Client: The target is a biotin/lipoyl-containing protein from Mesorhizobium: MRSTLKMPKVGDAVDEVVINDIQAKIGAKVVEGQTLFVVETDKSQVEIPAPFGGTVVEILIAVGDDVKTGAPTLVLEV

The starting antibody Fv, numbered sequentially along each chain, is: VH: EVQLVESGGGLVQPGGSLRLSCAASGFTFNDYHIHWVRQAPGKGLEWVASILPYDGSTSYADSVKGRFTISADTSKNTAYLQMNSLRAEDTAVYYCARVHLPDEKEVDISVAALGYWGQGTLVTVSS VL: DIQMTQSPSSLSASVGDRVTITCRASQSVYDYFAWYQQKPGKAPKLLIYSADTLESGVPSRFSGSRSGTDFTLTISSLQPEDFATYYCQQSIGYPWTFGQGTKVEIK

Predicted structure:
Amino acid sequence: MRSTLKMPKVGDAVDEVVINDIQAKIGAKVVEGQTLFVVETDKSQVEIPAPFGGTVVEILIAVGDDVKTGAPTLVLEV
Amino acid sequence: EVQLVESGGGLVQPGGSLRLSCAASGFTFNDYHIHWVRQAPGKGLEWVASILPYDGSTSYADSVKGRFTISADTSKNTAYLQMNSLRAEDTAVYYCARVHLPDEKEVDISVAALGYWGQGTLVTVSS
Amino acid sequence: DIQMTQSPSSLSASVGDRVTITCRASQSVYDYFAWYQQKPGKAPKLLIYSADTLESGVPSRFSGSRSGTDFTLTISSLQPEDFATYYCQQSIGYPWTFGQGTKVEIK
């Protein structure tokens, strides 16, 4: 089964974040809690962990992108 | 099917020790945190500890730090909770649990919640 | 540590009533929040995750919402099988913490 992971809310007044780093790799296995990517707000960097395990089959974001809360980020095969 | 089965509960005197086991099946054991959550008789739920077998990383509630040790044996798909220096307030049903896996095609990353629970094992600390 | 404060501690209601349980977090937990149902002698059962998303198989009479740090579980028409204790829980950071519980009794 494939699951598209959506950008979580990272701050009450934050509707959009900038992608600072993408640690997930297409074809790689990730485990629950493993950092997938790092986002930047106007105040801090926030690591975004995998909510469950799976294999990365698609990455829909790139470093430097502005990404809204709820937007698709990557696809896991679970 | 995901299954978690606790064992090792029993009666123990204050200051004593006990080891609980959480036997896991139906999922890739290394890939998920195993959590221990306890519930004193007639009381609410208290998170106790977690381990990620993949890298051995652990976290503990302040109420148990220095007394309890969580560990995992990946060859047996089993997590353990070693409880030392037991106190009357440690009396509880101890559950092991794992995060939920949604069956939806699109998932908010904030889905971390305990969807799979064992049946619990009772620990009684009494003179 | 993030304190989760539930209210009320208990309530009695009739079949068909609308029941509302609230939970307040001591700091922002955003949508890293869940509701559980527990019946006597049983393990907790996940009802709602991500603050407002129903777990598969949970009846649509259950709903969840968030306003800031205030979370609400609503049962739109209480049924006899809804007799249980309900717990809220935050998962934004360790230690994960639960509310004290709300016991729902059917008249």
């Amino acid at each position: 089964m494939r699951s598209t992971l959506k950008m979580p809310k990272v701050g009450d007044a934050v509707d959009e974040v900038v992608i600072n780093d993408i640690q997930a790799k297409i074809g790689a296995k990730v485990v629950e809690g493993q950092t997938l990517f790092v986002v930047e707000t106007d105040k801090s960097q926030v690591e975004i962990p995998a909510p469950f395990g799976g294999t990365v089959v698609e990455i829909l974001i790139a470093v430097g992108d502005d990404v809204k809360t709820g937007a698709p980020t990557l696809v896991l095969e679970v | 099917e995901v299954q978690l089965v606790e064992s090792g509960g029993g009666l123990v005197q204050p200051g004593g020790s006990l080891r609980l086991s959480c036997a896991a099946s139906g999922f890739t054991f290394n890939d998920y945190h195993i959590h221990w959550v306890r519930q004193a008789p007639g009381k609410g739920l208290e998170w106790v500890a977690s381990i990620l077998p993949y890298d051995g990383s652990t976290s503990y509630a302040d109420s148990v730090k220095g007394r309890f040790t969580i560990s995992a044996d990946t060859s047996k798909n089993t997590a353990y909770l070693q409880m030392n220096s037991l106190r009357a307030e440690d009396t509880a049903v101890y559950y092991c649990a794992r995060v939920h896996l949604p069956d939806e095609k699109e998932v908010d990353i904030s889905v971390a919640a305990l969807g799979y629970w064992g049946q619990g094992t009772l620990v009684t600390v009494s003179s | 540590d993030i304190q989760m404060t539930q209210s009320p501690s208990s309530l009695s209601a009739s079949v068909g009533d609308r029941v509302t349980i609230t939970c307040r977090a001591s700091q922002s937990v955003y949508d890293y929040f869940a509701w559980y149902q527990q019946k006597p002698g049983k393990a907790p059962k996940l009802l709602i995750y991500s603050a407002d998303t129903l777990e598969s198989g949970v009846p649509s009479r259950f709903s969840g919402s968030r306003s800031g740090t205030d979370f609400t579980l609503t049962i739109s028409s209480l049924q006899p099988e809804d007799f249980a204790t309900y717990y809220c829980q935050q998962s934004i950071g360790y230690p994960w913490t639960f509310g004290q519980g709300t016991k729902v009794e059917i008249k």

Consultant: All structures and outcomes here are computed, and none has been tested experimentally.

Client: What does H:H33F+H:D108W do? H: and L: mark the antibody's heavy and light chains, and target residues have no prefix.

Consultant: The modelled interface improves greatly, making this the template. In CDR-H3, H:D108 only grazes K6, M7 and P8, whereas tryptophan lies against them and reaches T69 and G70. In CDR-H1, H:F33 gives up histidine's side-chain hydrogen bond to E32 but keeps the backbone bond and packing. The broad tryptophan ring plausibly helps, though neither mutation is seen alone.

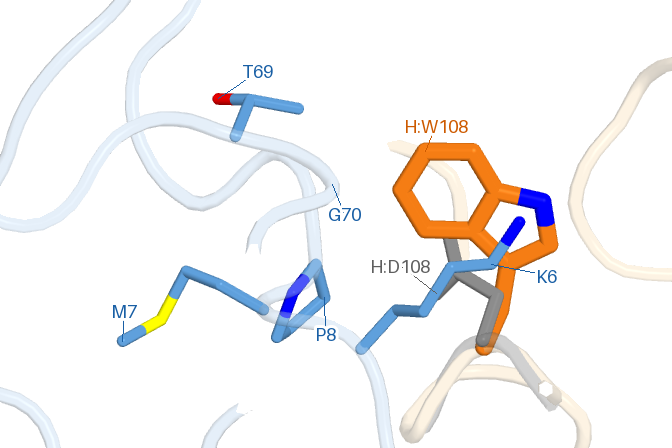
H:D108W beside K6, M7, P8, T69 and G70, with the old side chain gray, the new one orange and target residues blue. Dashes in these pictures mark polar contacts in a single prediction; the text follows the consensus of the predictions, so the two can differ.

Client: What about H:D31Y+H:I109G?

Consultant: It comes out far behind in the prediction, with no reliable placement on the target. In the template, H:D31 of CDR-H1 forms a salt bridge with K29, while H:I109 of CDR-H3 nestles among L5, K6, P8, F37 and I48. Tyrosine removes the charge and glycine the hydrophobic side chain, so either could be responsible.

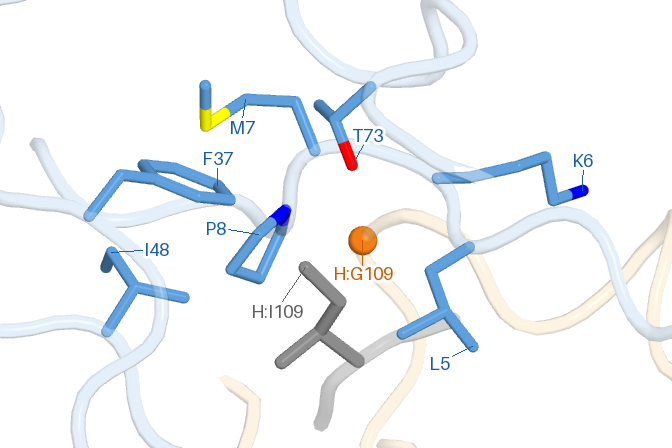
H:I109G laid onto the earlier pose, with L5, K6, M7, P8, F37, I48 and T73.

Client: And H:I109R alone?

Consultant: The modelled interface deteriorates sharply, and the binding mode becomes uncertain. Isoleucine's surroundings are largely nonpolar, probably a poor home for a long, charged arginine.

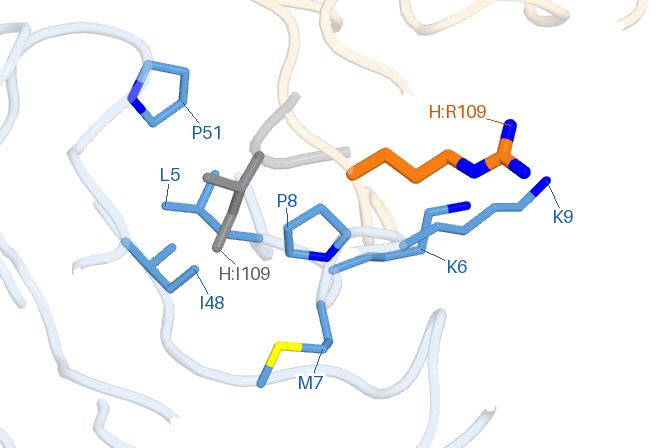
H:I109R laid onto the earlier pose, near L5, K6, M7, P8, K9, I48 and P51.

Client: How does H:H35R fare?

Consultant: It comes out ahead in the prediction and becomes the template. Histidine at this CDR-H1 position hardly reaches E32, but the longer, positive arginine forms a salt bridge with it, the likely source of the gain. L:Y30 also picks up a hydrogen bond to the V10 backbone.

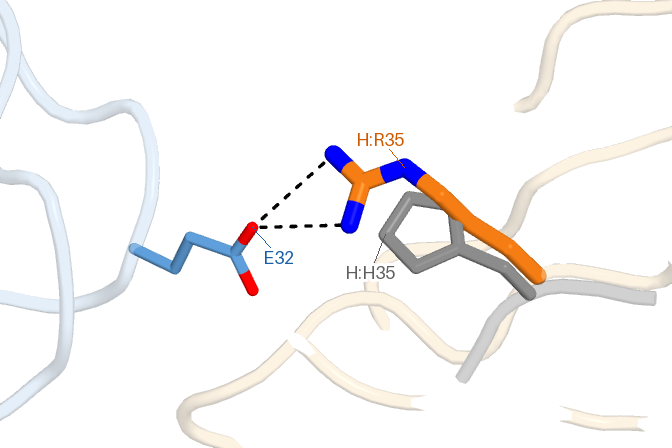
H:H35R shown with E32.

Client: What happens with H:E104I+L:Y30E?

Consultant: The modelled interface deteriorates badly, leaving no trustworthy pose. H:E104 in CDR-H3 only brushes S3, whereas L:Y30 in CDR-L1 rests along K9, V10 and G11. Replacing that ring with a negative charge near D12 is the likelier problem, but the pair cannot be separated.

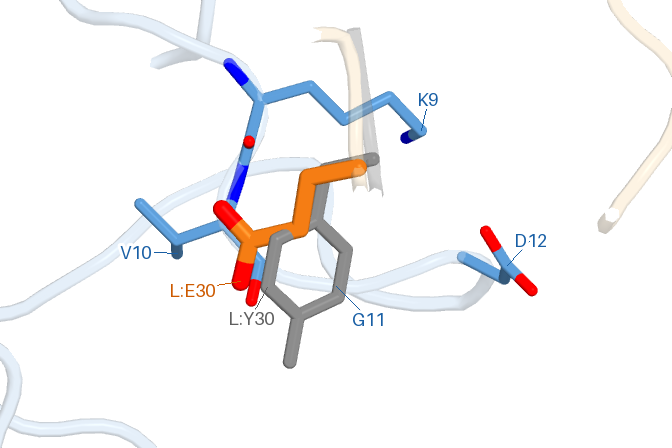
L:Y30E laid onto the earlier pose, beside K9, V10, G11 and D12.

Client: And H:R35P+H:I109Y?

Consultant: This design falls far behind in the prediction and cannot be placed with confidence. Proline removes the salt bridge to E32 and may distort the backbone. Tyrosine may be too bulky for isoleucine's niche, which in this template includes P51.

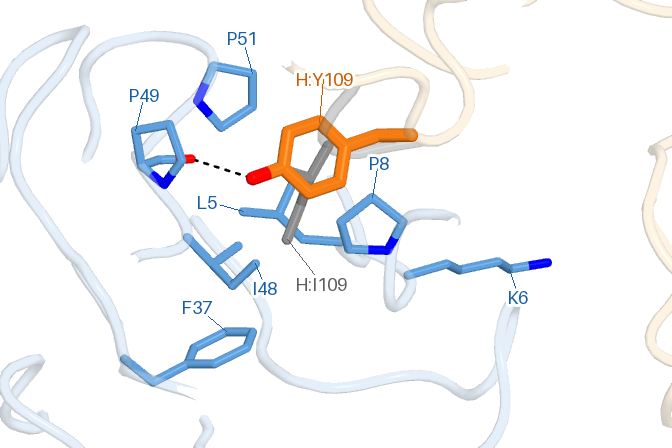
H:I109Y with L5, K6, P8, F37, I48, P49 and P51.

Client: What does L:D31W do?

Consultant: The modelled interface deteriorates substantially. This CDR-L1 aspartate has only glancing contact with K9; tryptophan packs against it, and the hydrogen bond from L:Y30 to V10 disappears. Losing a negative charge near lysine might matter, but the contacts do not readily explain so large a setback.

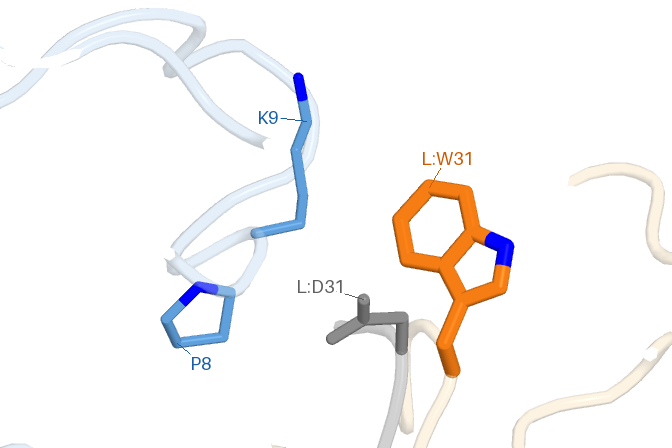
L:D31W next to P8 and K9.

Client: How about H:V99G?

Consultant: It comes out well behind in the prediction. Valine, at the base of CDR-H3, presses against E32, which glycine scarcely touches. H:Y32 also loses its packing and hydrogen bond with G53. Glycine probably leaves a gap and may loosen the loop.

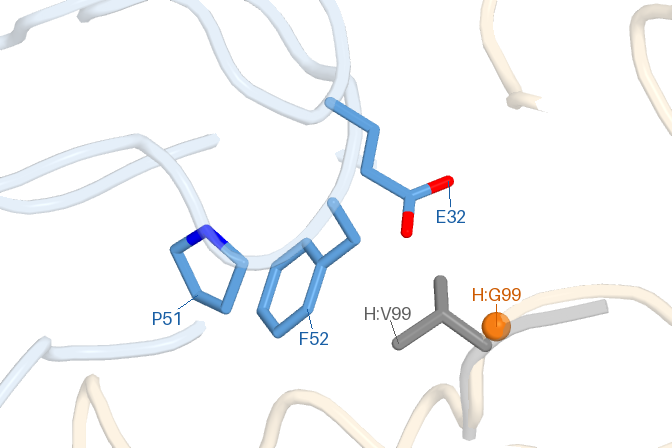
H:V99G with E32, P51 and F52.

Client: And H:V99R?

Consultant: The modelled interface deteriorates severely, with no dependable pose. Arginine could in principle pair with E32, but H:R35 already does, and there may be no room for it. Together with glycine, this suggests the position needs a compact side chain that fills the space.

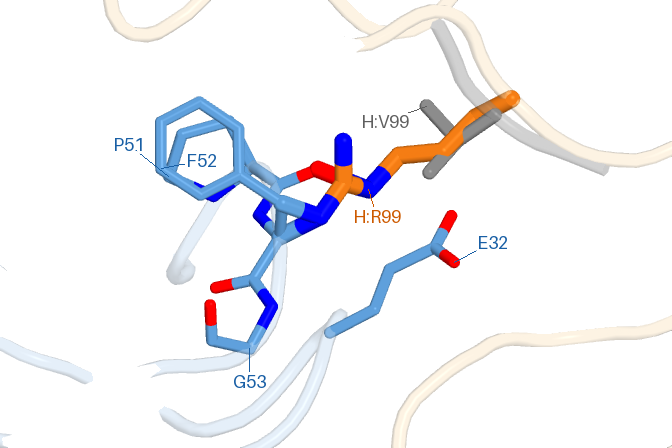
H:V99R among E32, P51, F52 and G53.

Client: What comes of H:E104D+H:A112R?

Consultant: The modelled interface improves, and this is the new template. Both positions are in CDR-H3. H:D104 skims S3 just as glutamate does, and H:R112 grazes P49, where alanine has no consistent contact. L:Y30 gains packing on D12 but loses its bond to V10. These small shifts do not clearly explain the gain or assign it to either mutation.

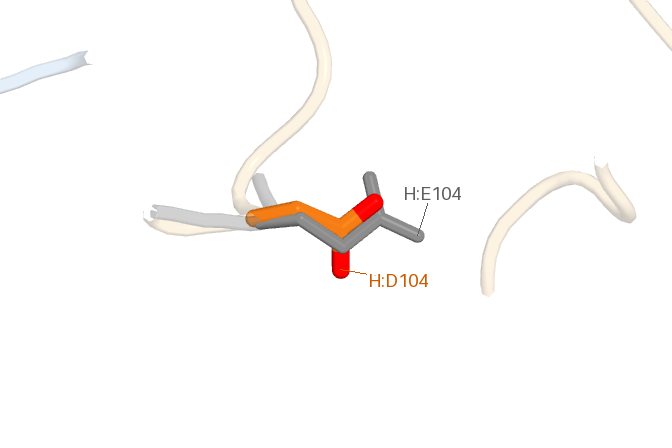
H:E104D, with no target residue close enough to be drawn.

Client: What about H:V111Y+L:Y30L?

Consultant: The pair lands far behind in the prediction. H:V111 in CDR-H3 sits against P51 and F52, but tyrosine keeps only F52, and H:I109 loses P51 too. L:L30 retains V10, G11 and D12 while losing K9. A poorer fit at either site could account for the result.

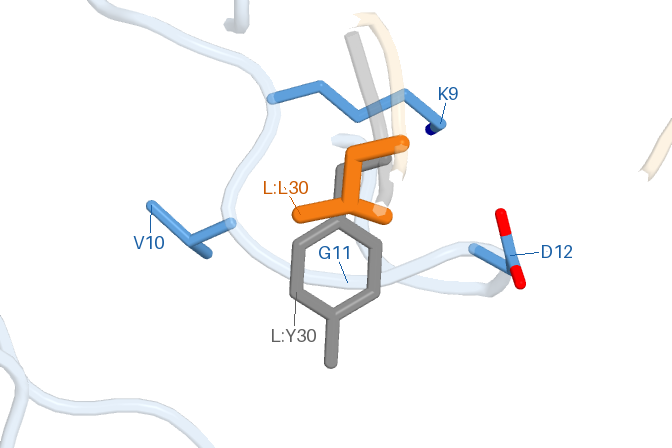
L:Y30L alongside K9, V10, G11 and D12.

Client: And H:V99R+H:W108D?

Consultant: The modelled interface deteriorates heavily, and no convincing pose emerges. Aspartate takes away the ring covering K6, M7, P8, T69 and G70, while arginine replaces the valine against E32. Since H:V99R is already very damaging alone, this says little about tryptophan's own contribution.

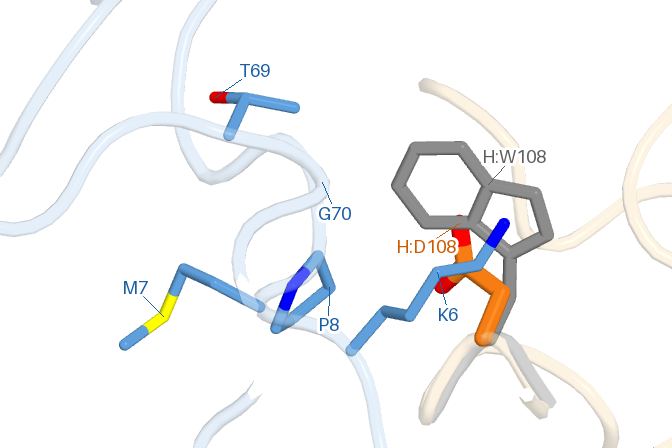
H:W108D with K6, M7, P8, T69 and G70.

Client: How does H:Y54M+H:R112V do?

Consultant: It comes out about level in the prediction, so the template stays. In CDR-H2, methionine keeps only a trace of tyrosine's packing on V31. H:V112 exchanges arginine's light touch on P49 for packing on P51. Both positions may be tolerant, or a loss and a gain may cancel.

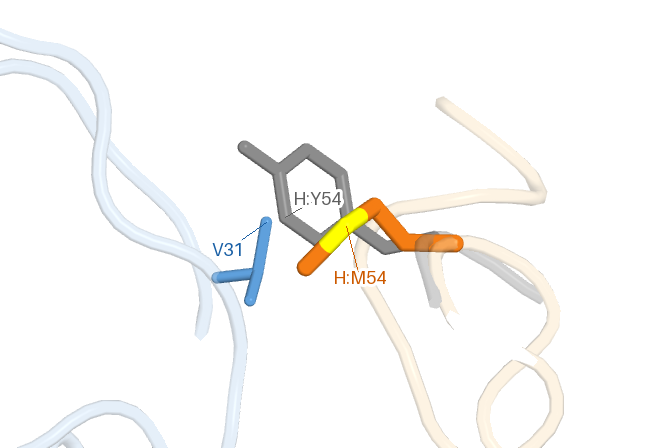
H:Y54M beside V31.

Client: What does L:Y32F change?

Consultant: The modelled interface holds roughly steady, and the template is kept. This CDR-L1 ring stays on P8 and adds P49, so the hydroxyl appears dispensable. Elsewhere, gains such as a salt bridge from H:R112 to E32 accompany losses, including H:Y32 on G53 and H:I109 on P51.

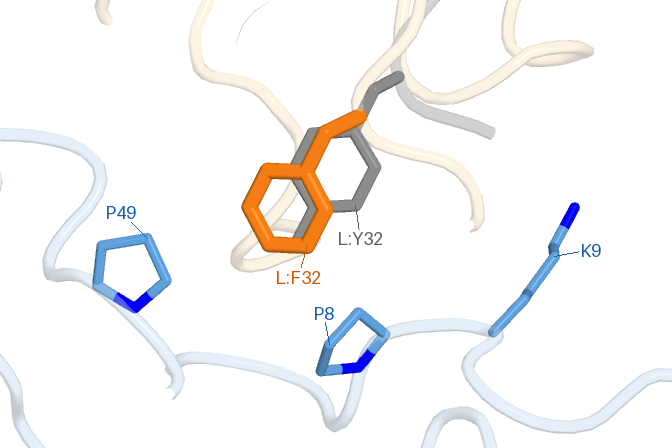
L:Y32F with P8, K9 and P49.

Client: And H:I109V+L:Y30Q?

Consultant: That design comes out a long way behind in the prediction. The shorter valine keeps L5, P8, I48 and the backbone bond to K6, but no longer packs on K6, F37 or P51. Glutamine packs only on V10, hydrogen bonding to its backbone, and L:S28 loses its bond to D12. Both sites shed packing, so neither can be singled out.

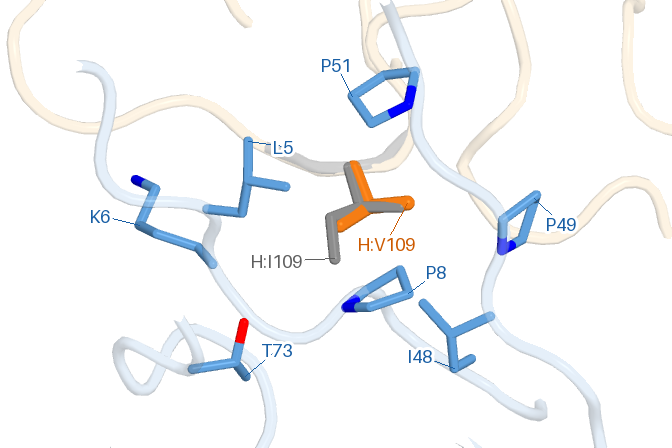
H:I109V among L5, K6, P8, I48, P49, P51 and T73.

Client: Which design is best overall?

Consultant: The template carrying H:H33F+H:H35R+H:E104D+H:D108W+H:A112R comes out far ahead of the start, with a confidently predicted interface: VH: EVQLVESGGGLVQPGGSLRLSCAASGFTFNDYFIRWVRQAPGKGLEWVASILPYDGSTSYADSVKGRFTISADTSKNTAYLQMNSLRAEDTAVYYCARVHLPDDKEVWISVRALGYWGQGTLVTVSS VL: DIQMTQSPSSLSASVGDRVTITCRASQSVYDYFAWYQQKPGKAPKLLIYSADTLESGVPSRFSGSRSGTDFTLTISSLQPEDFATYYCQQSIGYPWTFGQGTKVEIK

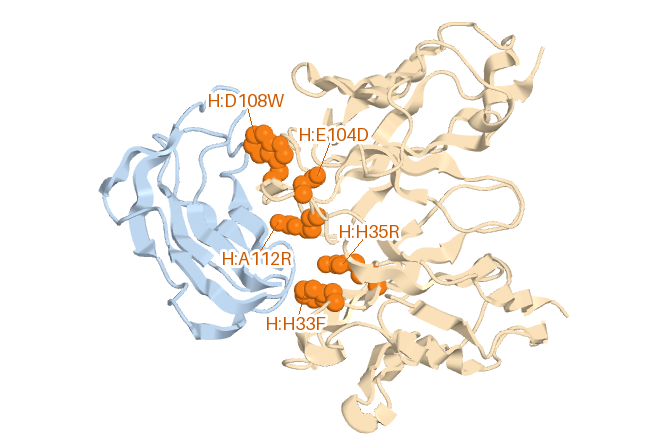
The final complex, with the target pale blue, the binder pale orange and side chains that differ from the start as orange spheres.

Client: What does this target want from a binder?

Consultant: The predictions favor a CDR-H3 that runs along the target's N-terminal strand, with backbone hydrogen bonds from H:K105, H:V107 and H:I109 to T4 and K6. Isoleucine suits H:109, filling the mostly hydrophobic niche of L5, P8, F37, I48 and P51. The best design also has a broad aromatic ring at H:108 and nonpolar packing on F52 from H:L101, H:P102 and H:V111.

Around E32, they favor arginine at H:35 for the salt bridge and compact valine at H:99, with H:D31 pairing with K29 nearby. Along the K9 to D12 loop, they favor tyrosine at L:30, with L:S28 and the framework residue L:R66 supplying polar partners for D12.

Avoid arginine at H:109, glycine or arginine at H:99, and tryptophan at L:31. Every design replacing H:I109 or L:Y30 falls far behind, though mostly in paired mutations. There appears to be more freedom at L:32, provided a ring remains, and possibly at H:54 and H:112.